# Tuning a nanobody against a DUF465 protein

The target is a DUF465 domain-containing protein from Saprospirales.

Target sequence: MENVKIKDERIARISDLLEQIQSVDEMISLHEDKGDQEDLMLIQYKYRREQFLGELKEKLQELNINPSDLIAA

Starting nanobody (VHH), numbered sequentially along the chain: QLQLVESGGGLVQPGGSLRLSCEASGFTVSTSEMGWYRQAPGKQRELVAYIPRGVSPAYADSVKGRFTISRDNAKNTVYLQMNSLRPEDTAIYYCAKYDLSRGDPFAYYWGKGTPVTVSS

Backbone model:
């Protein structure tokens, strides 16, 4: 499968962040479905999700898309 | 080049203590998500201690109250203080770094490991 090259590095990083968030959400769902008492892995995945969302917010703001714009839509 | 070098493992009696060290090069531990994993013979590798950037560490239930993860930013080093050791803590211990620049959110950088044996 050929990779599509995205010329704008900001857009390329946004695409990667969305994929990362989806992957982390899948792992969060897996751990929550098991009801695991030892939730260290769950804490790690939730922390990663917060970091990815923070970076996504920054990248969107660099494109003049503010969080209030997304909520009002 | 990223490198992680673990040290401080050894043979210790039950109830004893060890401090593992993980010296990092090629990146800054103070701005990184780090963890300690262990792998006992015949078992899968498991995360035992986790230190996220700028927040409190977290621990597996099996080690809570006995293990403490910390960093020394001046030495670019992560530690695992292991107290009240039990035979079931016997394992190879690995320091790990998460790489947020990769498409996979799992840790891809590991040291060679430092063996810990808890036995009479």
């Amino acid at each position: 499968m050929e990779n599509v090259k995205i010329k704008d590095e900001r857009i390329a990083r946004i695409s990667d962040l969305l994929e990362q968030i989806q992957s982390v959400d899948e792992m969060i769902s897996l751990h929550e479905d098991k009801g695991d008492q030892e939730d260290l892995m769950l804490i790690q995945y939730k922390y990663r999700r917060e970091q990815f969302l923070g970076e996504l917010k920054e990248k969107l703001q660099e494109l003049n898309i503010n969080p209030s714009d997304l909520i009002a839509a | 080049q990223l490198q992680l070098v673990e040290s401080g493992g050894g043979l210790v009696q039950p109830g004893g203590s060890l401090r593992l060290s993980c010296e990092a090069s090629g990146f800054t531990v103070s701005t990184s998500e780090m963890g300690w994993y262990r792998q006992a013979p015949g078992k899968q590798r498991e995360l035992v201690a986790y230190i996220p950037r700028g927040v409190s560490p977290a621990y597996a239930d099996s080690v809570k109250g006995r293990f403490t993860i910390s960093r020394d930013n001046a030495k670019n080093t992560v530690y695992l203080q292991m107290n009240s050791l039990r035979p079931e803590d016997t394992a190879i211990y690995y320091c790990a770094k998460y790489d947020l620049s990769r498409g996979d959110p799992f840790a891809y950088y590991w040291g060679k490991g430092t063996p810990v044996t808890v036995s009479s």

None of these binders has been made or assayed, so every structure and binding effect described here is a prediction.

## The CDR2 and CDR3 loops

Round 1 changes the binder's A to F at position 58, in CDR2, and L to T at position 100, in CDR3. The variant ranks about level with the starting design, which remains the parent, the design that receives the next mutations. Neither molecule can be placed on the target with confidence, so there are no contacts to interpret.

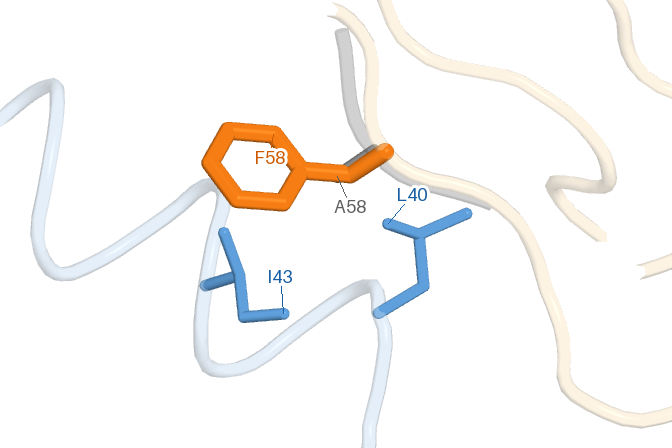
A to F at binder position 58, with the old side chain in gray, the new one in orange and target residues L40 and I43 in blue. Only one of the repeated predictions is pictured each time, with dashes for its possible hydrogen bonds; the text counts only contacts that most of the models share.

Round 2 tries Y to G at position 59, in CDR2, with R to T at position 102, in CDR3. This pair is expected to hurt. Trading an aromatic ring for glycine can loosen a backbone, but the binding mode is still unresolved and the cause stays open.

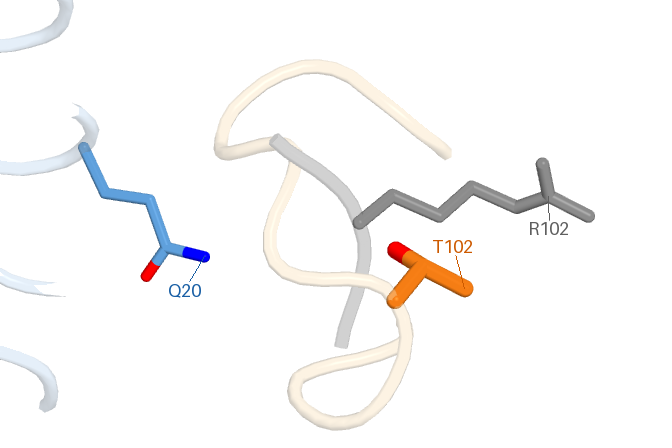
R to T at binder position 102, shown with target Q20.

In round 3, CDR2 takes Y to T at position 50 and R to V at position 53. The calculation disfavors the variant, and the parent stays. Both mutations replace a large side chain with a short, branched one, though without a reliable model of the complex, neither can be tied to a lost contact.

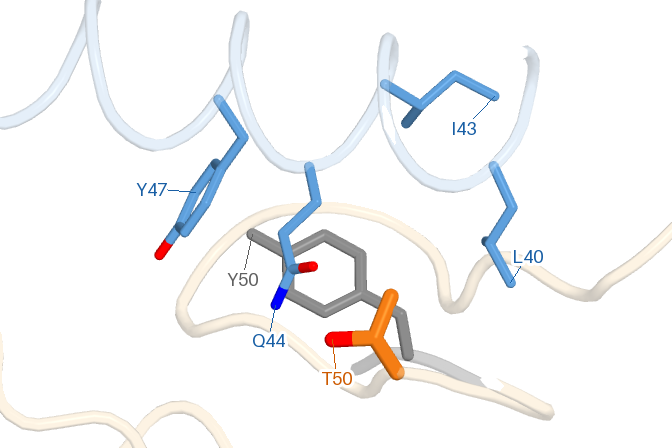
Y to T at binder position 50, shown with target L40, I43, Q44 and Y47.

## The middle of CDR3

Round 4 alters two neighbors, R to S at position 102 and G to K at position 103. The result is expected to be a stronger binder and becomes the parent. The nanobody now settles into a defined position on the target. Its K103 lies against target D16, forms a salt bridge with it and makes a backbone hydrogen bond to target Q20, while S102 only grazes Q20. In effect, the loop's positive charge moves along by one residue, plausibly to where it can reach an acidic partner. Removing the bulky arginine may contribute too.

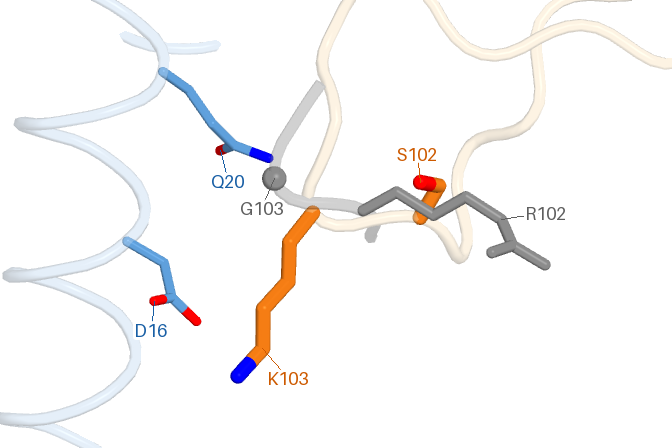
R to S at binder position 102 and G to K at position 103, shown with target D16 and Q20.

Round 5 combines Y to F at position 98 with K to D at position 103, and the variant ranks far below the parent. In the parent, binder Y98 rests on target R48 and binder K103 pairs with target D16. After the mutations, no dependable arrangement of the complex remains. An aspartate facing D16 would turn attraction into repulsion, which is a likely explanation, although the loss of the tyrosine hydroxyl is not tested separately.

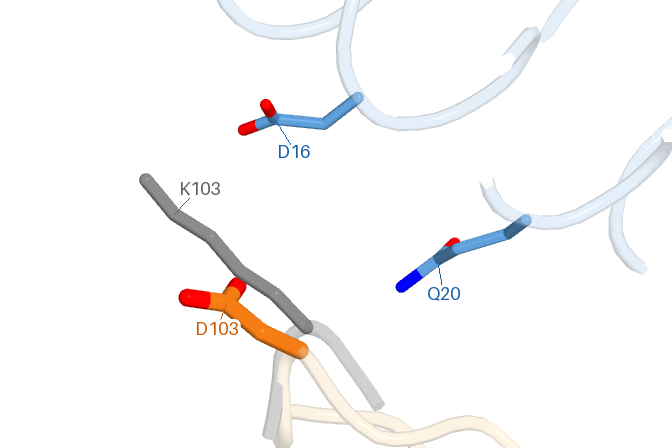
K to D at binder position 103, shown with target D16 and Q20.

## CDR2 and the surface around target Y47

Round 6 makes R to V at position 53 and V to R at position 55. The calculation favors this exchange, and both mutations carry forward. Binder position 53 keeps its backbone hydrogen bond to target Y47, so that bond does not require arginine. At position 55, valine only brushes Y47, whereas arginine lies against it and forms a salt bridge with target E50. Arginine seems to suit this spot because its long side chain can cover an aromatic ring and still reach a carboxylate. V53 also appears in the lower-ranked variant of round 3, a reminder that the result for a pair is no verdict on each member.

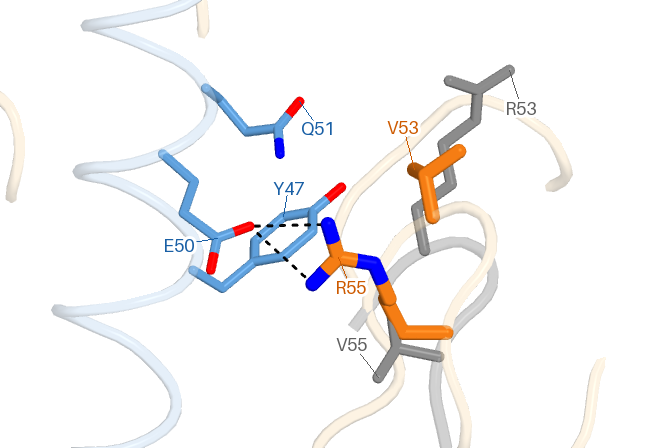
R to V at binder position 53 and V to R at position 55, shown with target Y47, E50 and Q51.

Round 7 introduces R to G at position 55 and S to R at position 102. Together they are expected to hurt a great deal. Glycine gives up the contacts with target Y47 and E50 and finds no lasting replacement. In CDR3, the current parent's S102 makes a backbone hydrogen bond to target Q20, a residue that R102 hardly reaches. Two separate patches lose contacts at once, which may account for the size of the drop.

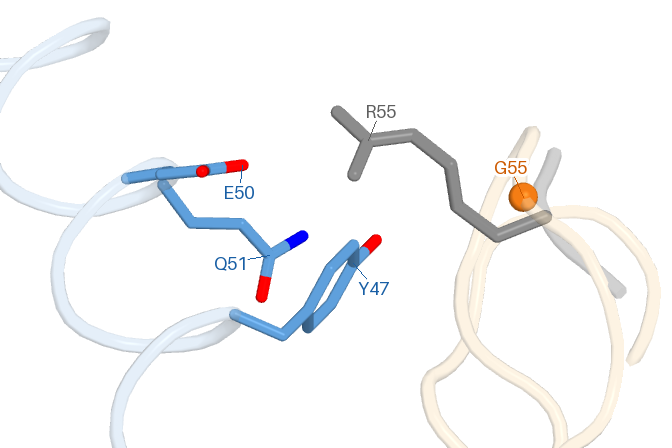
R to G at binder position 55, shown with target Y47, E50 and Q51.

Round 8 pairs E to A at position 33, in CDR1, with V to E at position 53. This design is expected to be a weaker binder than the parent. A33 still touches target Y47 but cannot form glutamate's salt bridge with target R48, and E53 loses the backbone hydrogen bond to Y47.

The effects spread across the interface. Binder R55 comes off target Y47 as binder Y50 moves onto it, binder Y98 replaces Y37 as a hydrogen-bond partner of target Q44, and binder A58 leaves target I43. The new contacts apparently do not make up for the old.

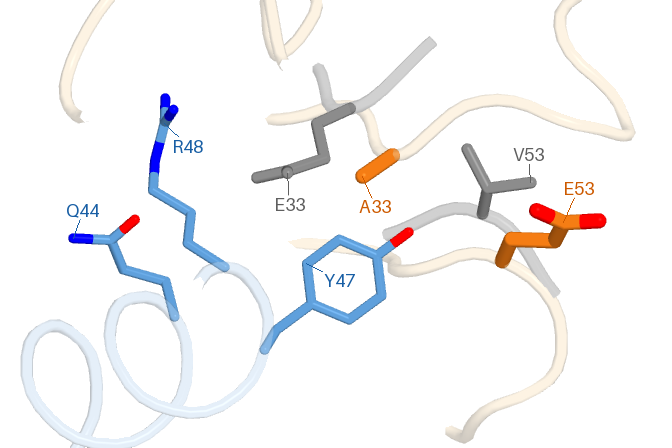
E to A at binder position 33 and V to E at position 53, shown with target Q44, Y47 and R48.

Round 9 tests P to L at position 52 and K to R at position 103. The variant ranks lower, and the contacts do not explain why. L52 sits against target Y47 as the proline does. R103 keeps lysine's contacts with target D16 and Q20 and makes a salt bridge to D16, which K103 lacks in the current parent's model. Binder Y50 even gains a hydrogen bond to target R48. Proline may help hold CDR2 in shape, but that is conjecture.

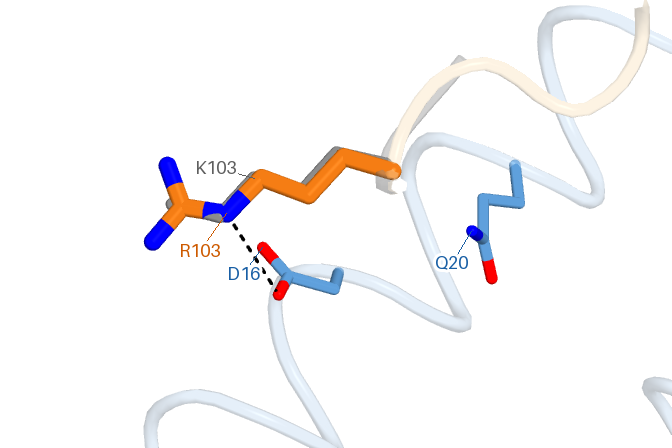
K to R at binder position 103, shown with target D16 and Q20.

## CDR1 and the CDR3 stretch along target Q20

Round 10 brings E to H at position 33 and P to Q at position 105. The calculation strongly disfavors the pair and can no longer position the binder reliably. In the parent, P105 nestles among target Q20, S23, V24 and F52, with a backbone hydrogen bond to target R48. A flexible, polar glutamine is probably a poor substitute for a compact ring in that partly nonpolar site. Histidine also removes the negative charge that pairs binder E33 with R48, so either mutation could be responsible.

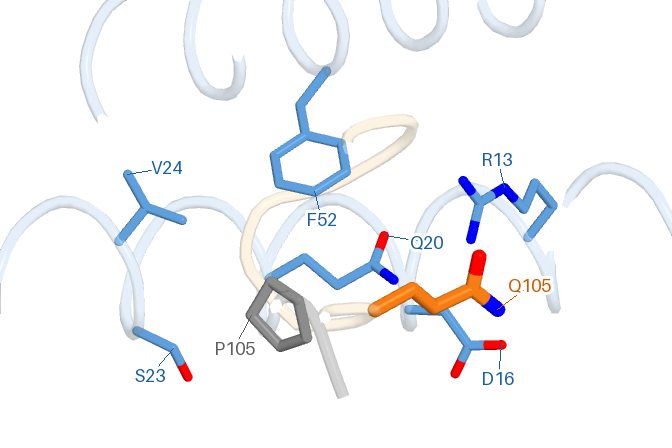
P to Q at binder position 105, laid onto the parent's pose, with target R13, D16, Q20, S23, V24 and F52.

Round 11 makes S to G at position 101 and K to G at position 103. These mutations are expected to hurt. Position 101 has no consistent target contact before or after. G103 loses lysine's contact with target D16 and only skims target Q20, and the backbone hydrogen bonds from binder positions 102 and 103 to Q20 disappear. The extra glycines may leave the loop too mobile to hold those bonds.

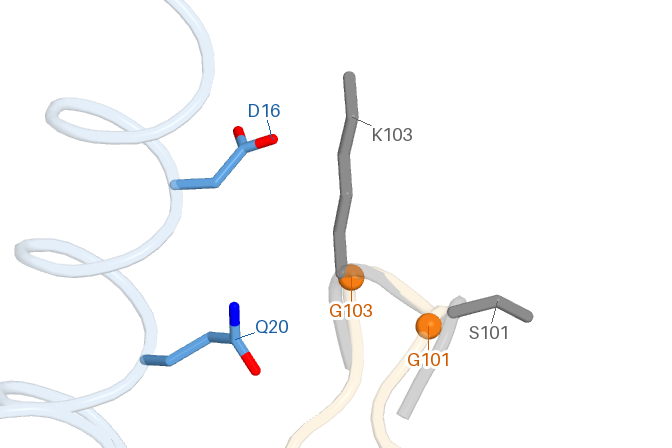
S to G at binder position 101 and K to G at position 103, shown with target D16 and Q20.

With E to A at position 33 and K to D at position 103, round 12 gives what is expected to be a much weaker binder. Its placement on the target is uncertain. Alanine removes an acidic partner of target R48, and aspartate puts a negative charge where lysine meets target D16. Both variants carrying D103 fall far and lose a defined binding mode, which supports the idea of repulsion, though each has a second mutation.

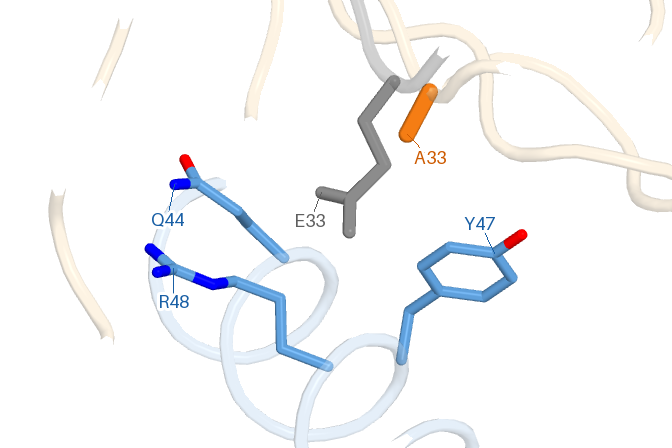
E to A at binder position 33, shown with target Q44, Y47 and R48.

## The flanks of CDR3 around target R48

Round 13 changes Y to D at position 98 and Y to N at position 108. The pair is expected to help, and this variant becomes the parent. D98 stays against target R48 and adds a salt bridge to it. N108 keeps a hydrogen bond to R48 but drops the one tyrosine makes to target Q44.

Nearby, binder E33 trades its salt bridge with R48 for a hydrogen bond to target Y47. Binder L100 gains contact with R48 and a backbone hydrogen bond to target R13. One reading is that the smaller polar residues let CDR3 close around the arginine, with D98 taking over as its counter-charge.

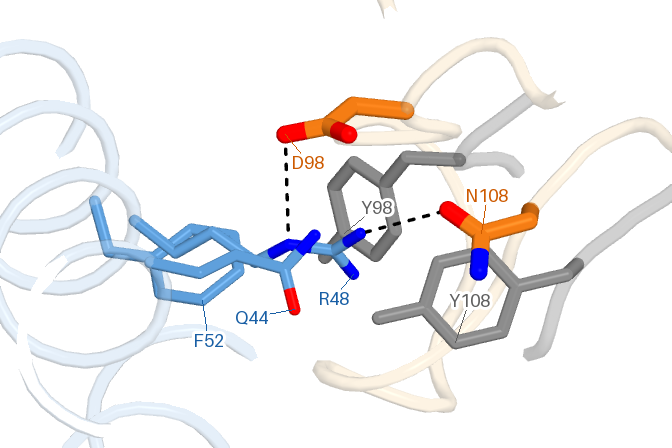
Y to D at binder position 98 and Y to N at position 108, shown with target Q44, R48 and F52.

Round 14 applies D to S at position 99 and L to D at position 100. The design ranks far lower, with no trustworthy model of its complex. The parent's D99 has no stable contact with the target, but its L100 fits against target R48, Q51 and F52. Replacing that hydrophobic side chain with a short, charged one is the likelier cause, since a carboxylate is costly to bury beside phenylalanine even with an arginine close by. Threonine at this position makes little apparent difference in round 1, but that parent has no defined interface to lose.

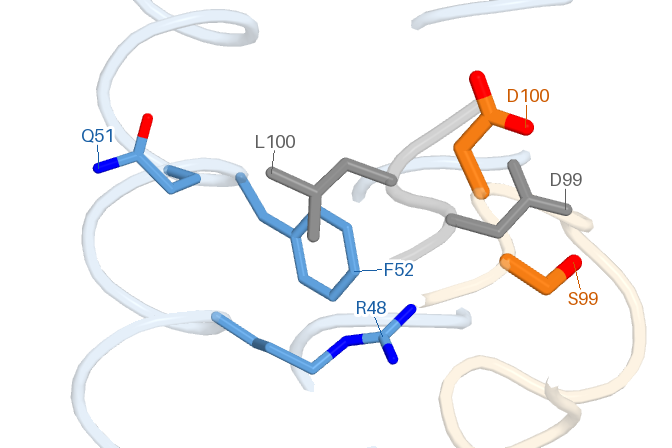
D to S at binder position 99 and L to D at position 100, shown with target R48, Q51 and F52.

Round 15 enlarges two side chains, A to F at position 58 and F to W at position 106. The combination is heavily disfavored by the calculation. F58 extends alanine's contact with target I43 to L40 and Y47. W106, however, leaves the site that phenylalanine fills among target S23, V24, M27 and Y45, loses the backbone hydrogen bond to target R48, and lies on target M41 and Q44 instead.

Binder D98 gains a hydrogen bond to Q44 but sits less snugly on R48, while binder Y37 and L100 lose their hydrogen bonds to the target. Tryptophan may be too large for the site, or F58 may shift the whole nanobody.

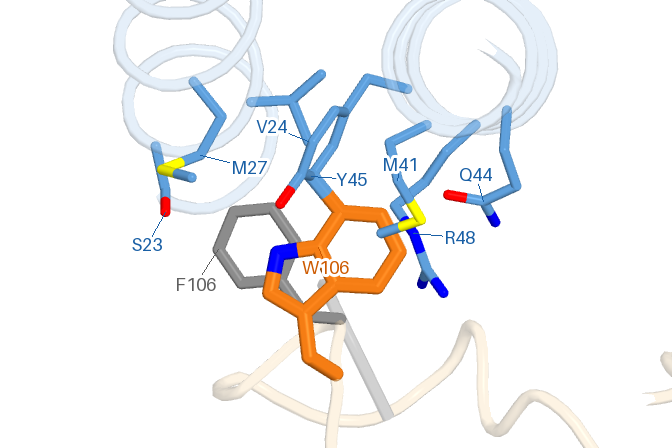
F to W at binder position 106, shown with target S23, V24, M27, M41, Q44, Y45 and R48.

Round 16 makes D to Y at position 98 and N to D at position 108, and the variant ranks below the parent. Y98 touches target R48 without a salt bridge, while binder D108 and E33 each form one with it. Binder Y50 gains contact with target L40, but E33 loses its hydrogen bond to target Y47, and L100 loses its hold on target R13 and R48. Pairing the charge of R48 therefore seems insufficient by itself. Where the acid sits, and how the loop fits around it, probably matter too.

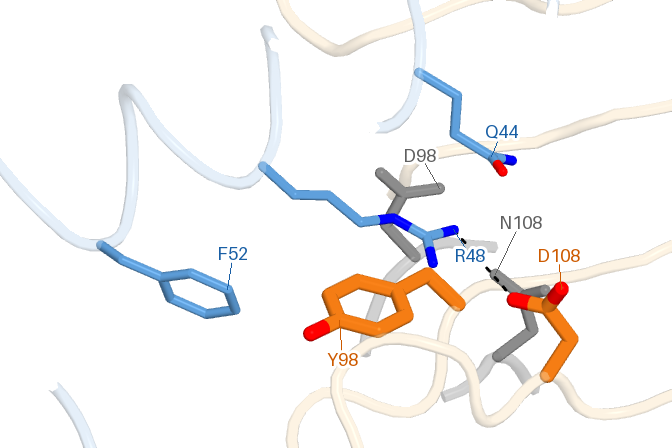
D to Y at binder position 98 and N to D at position 108, shown with target Q44, R48 and F52.

## The whole interface

The best design is the parent established in round 13. It ranks far above the start, and its interface is predicted with moderate confidence. It carries V53 and R55 in CDR2, and D98, S102, K103 and N108 in CDR3.

Final sequence: QLQLVESGGGLVQPGGSLRLSCEASGFTVSTSEMGWYRQAPGKQRELVAYIPVGRSPAYADSVKGRFTISRDNAKNTVYLQMNSLRPEDTAIYYCAKDDLSSKDPFANYWGKGTPVTVSS

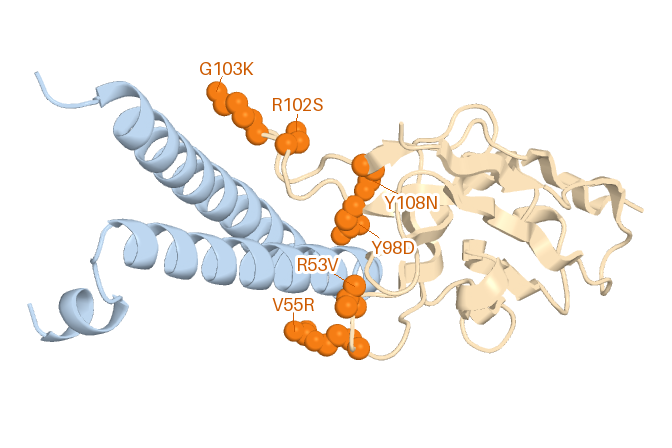
The final complex, with the target in pale blue, the binder in pale orange and the side chains that differ from the start as orange spheres.

On this largely helical site, the predictions favor a CDR3 that surrounds target R48, with an acid at binder position 98, a hydrophobic leucine at 100 and a small, neutral hydrogen-bonding residue at 108. They favor P105 and F106 against the patch around target V24, and serine at 102 with lysine at 103 facing target Q20 and D16. Around target Y47, the preferred binder residues are E33, P52, V53 and an arginine at 55 that also reaches target E50. Binder Y37, L47, Y50 and A58 complete the interface along target L40 to Q44.

Because the mutations come in pairs, each single-position preference is an inference. With that caution, the predictions argue against acids at binder positions 53, 100 and 103, glycine at 55 or 103, losing the glutamate at 33, replacing the proline at 52 or 105, and enlarging positions 58 and 106 together.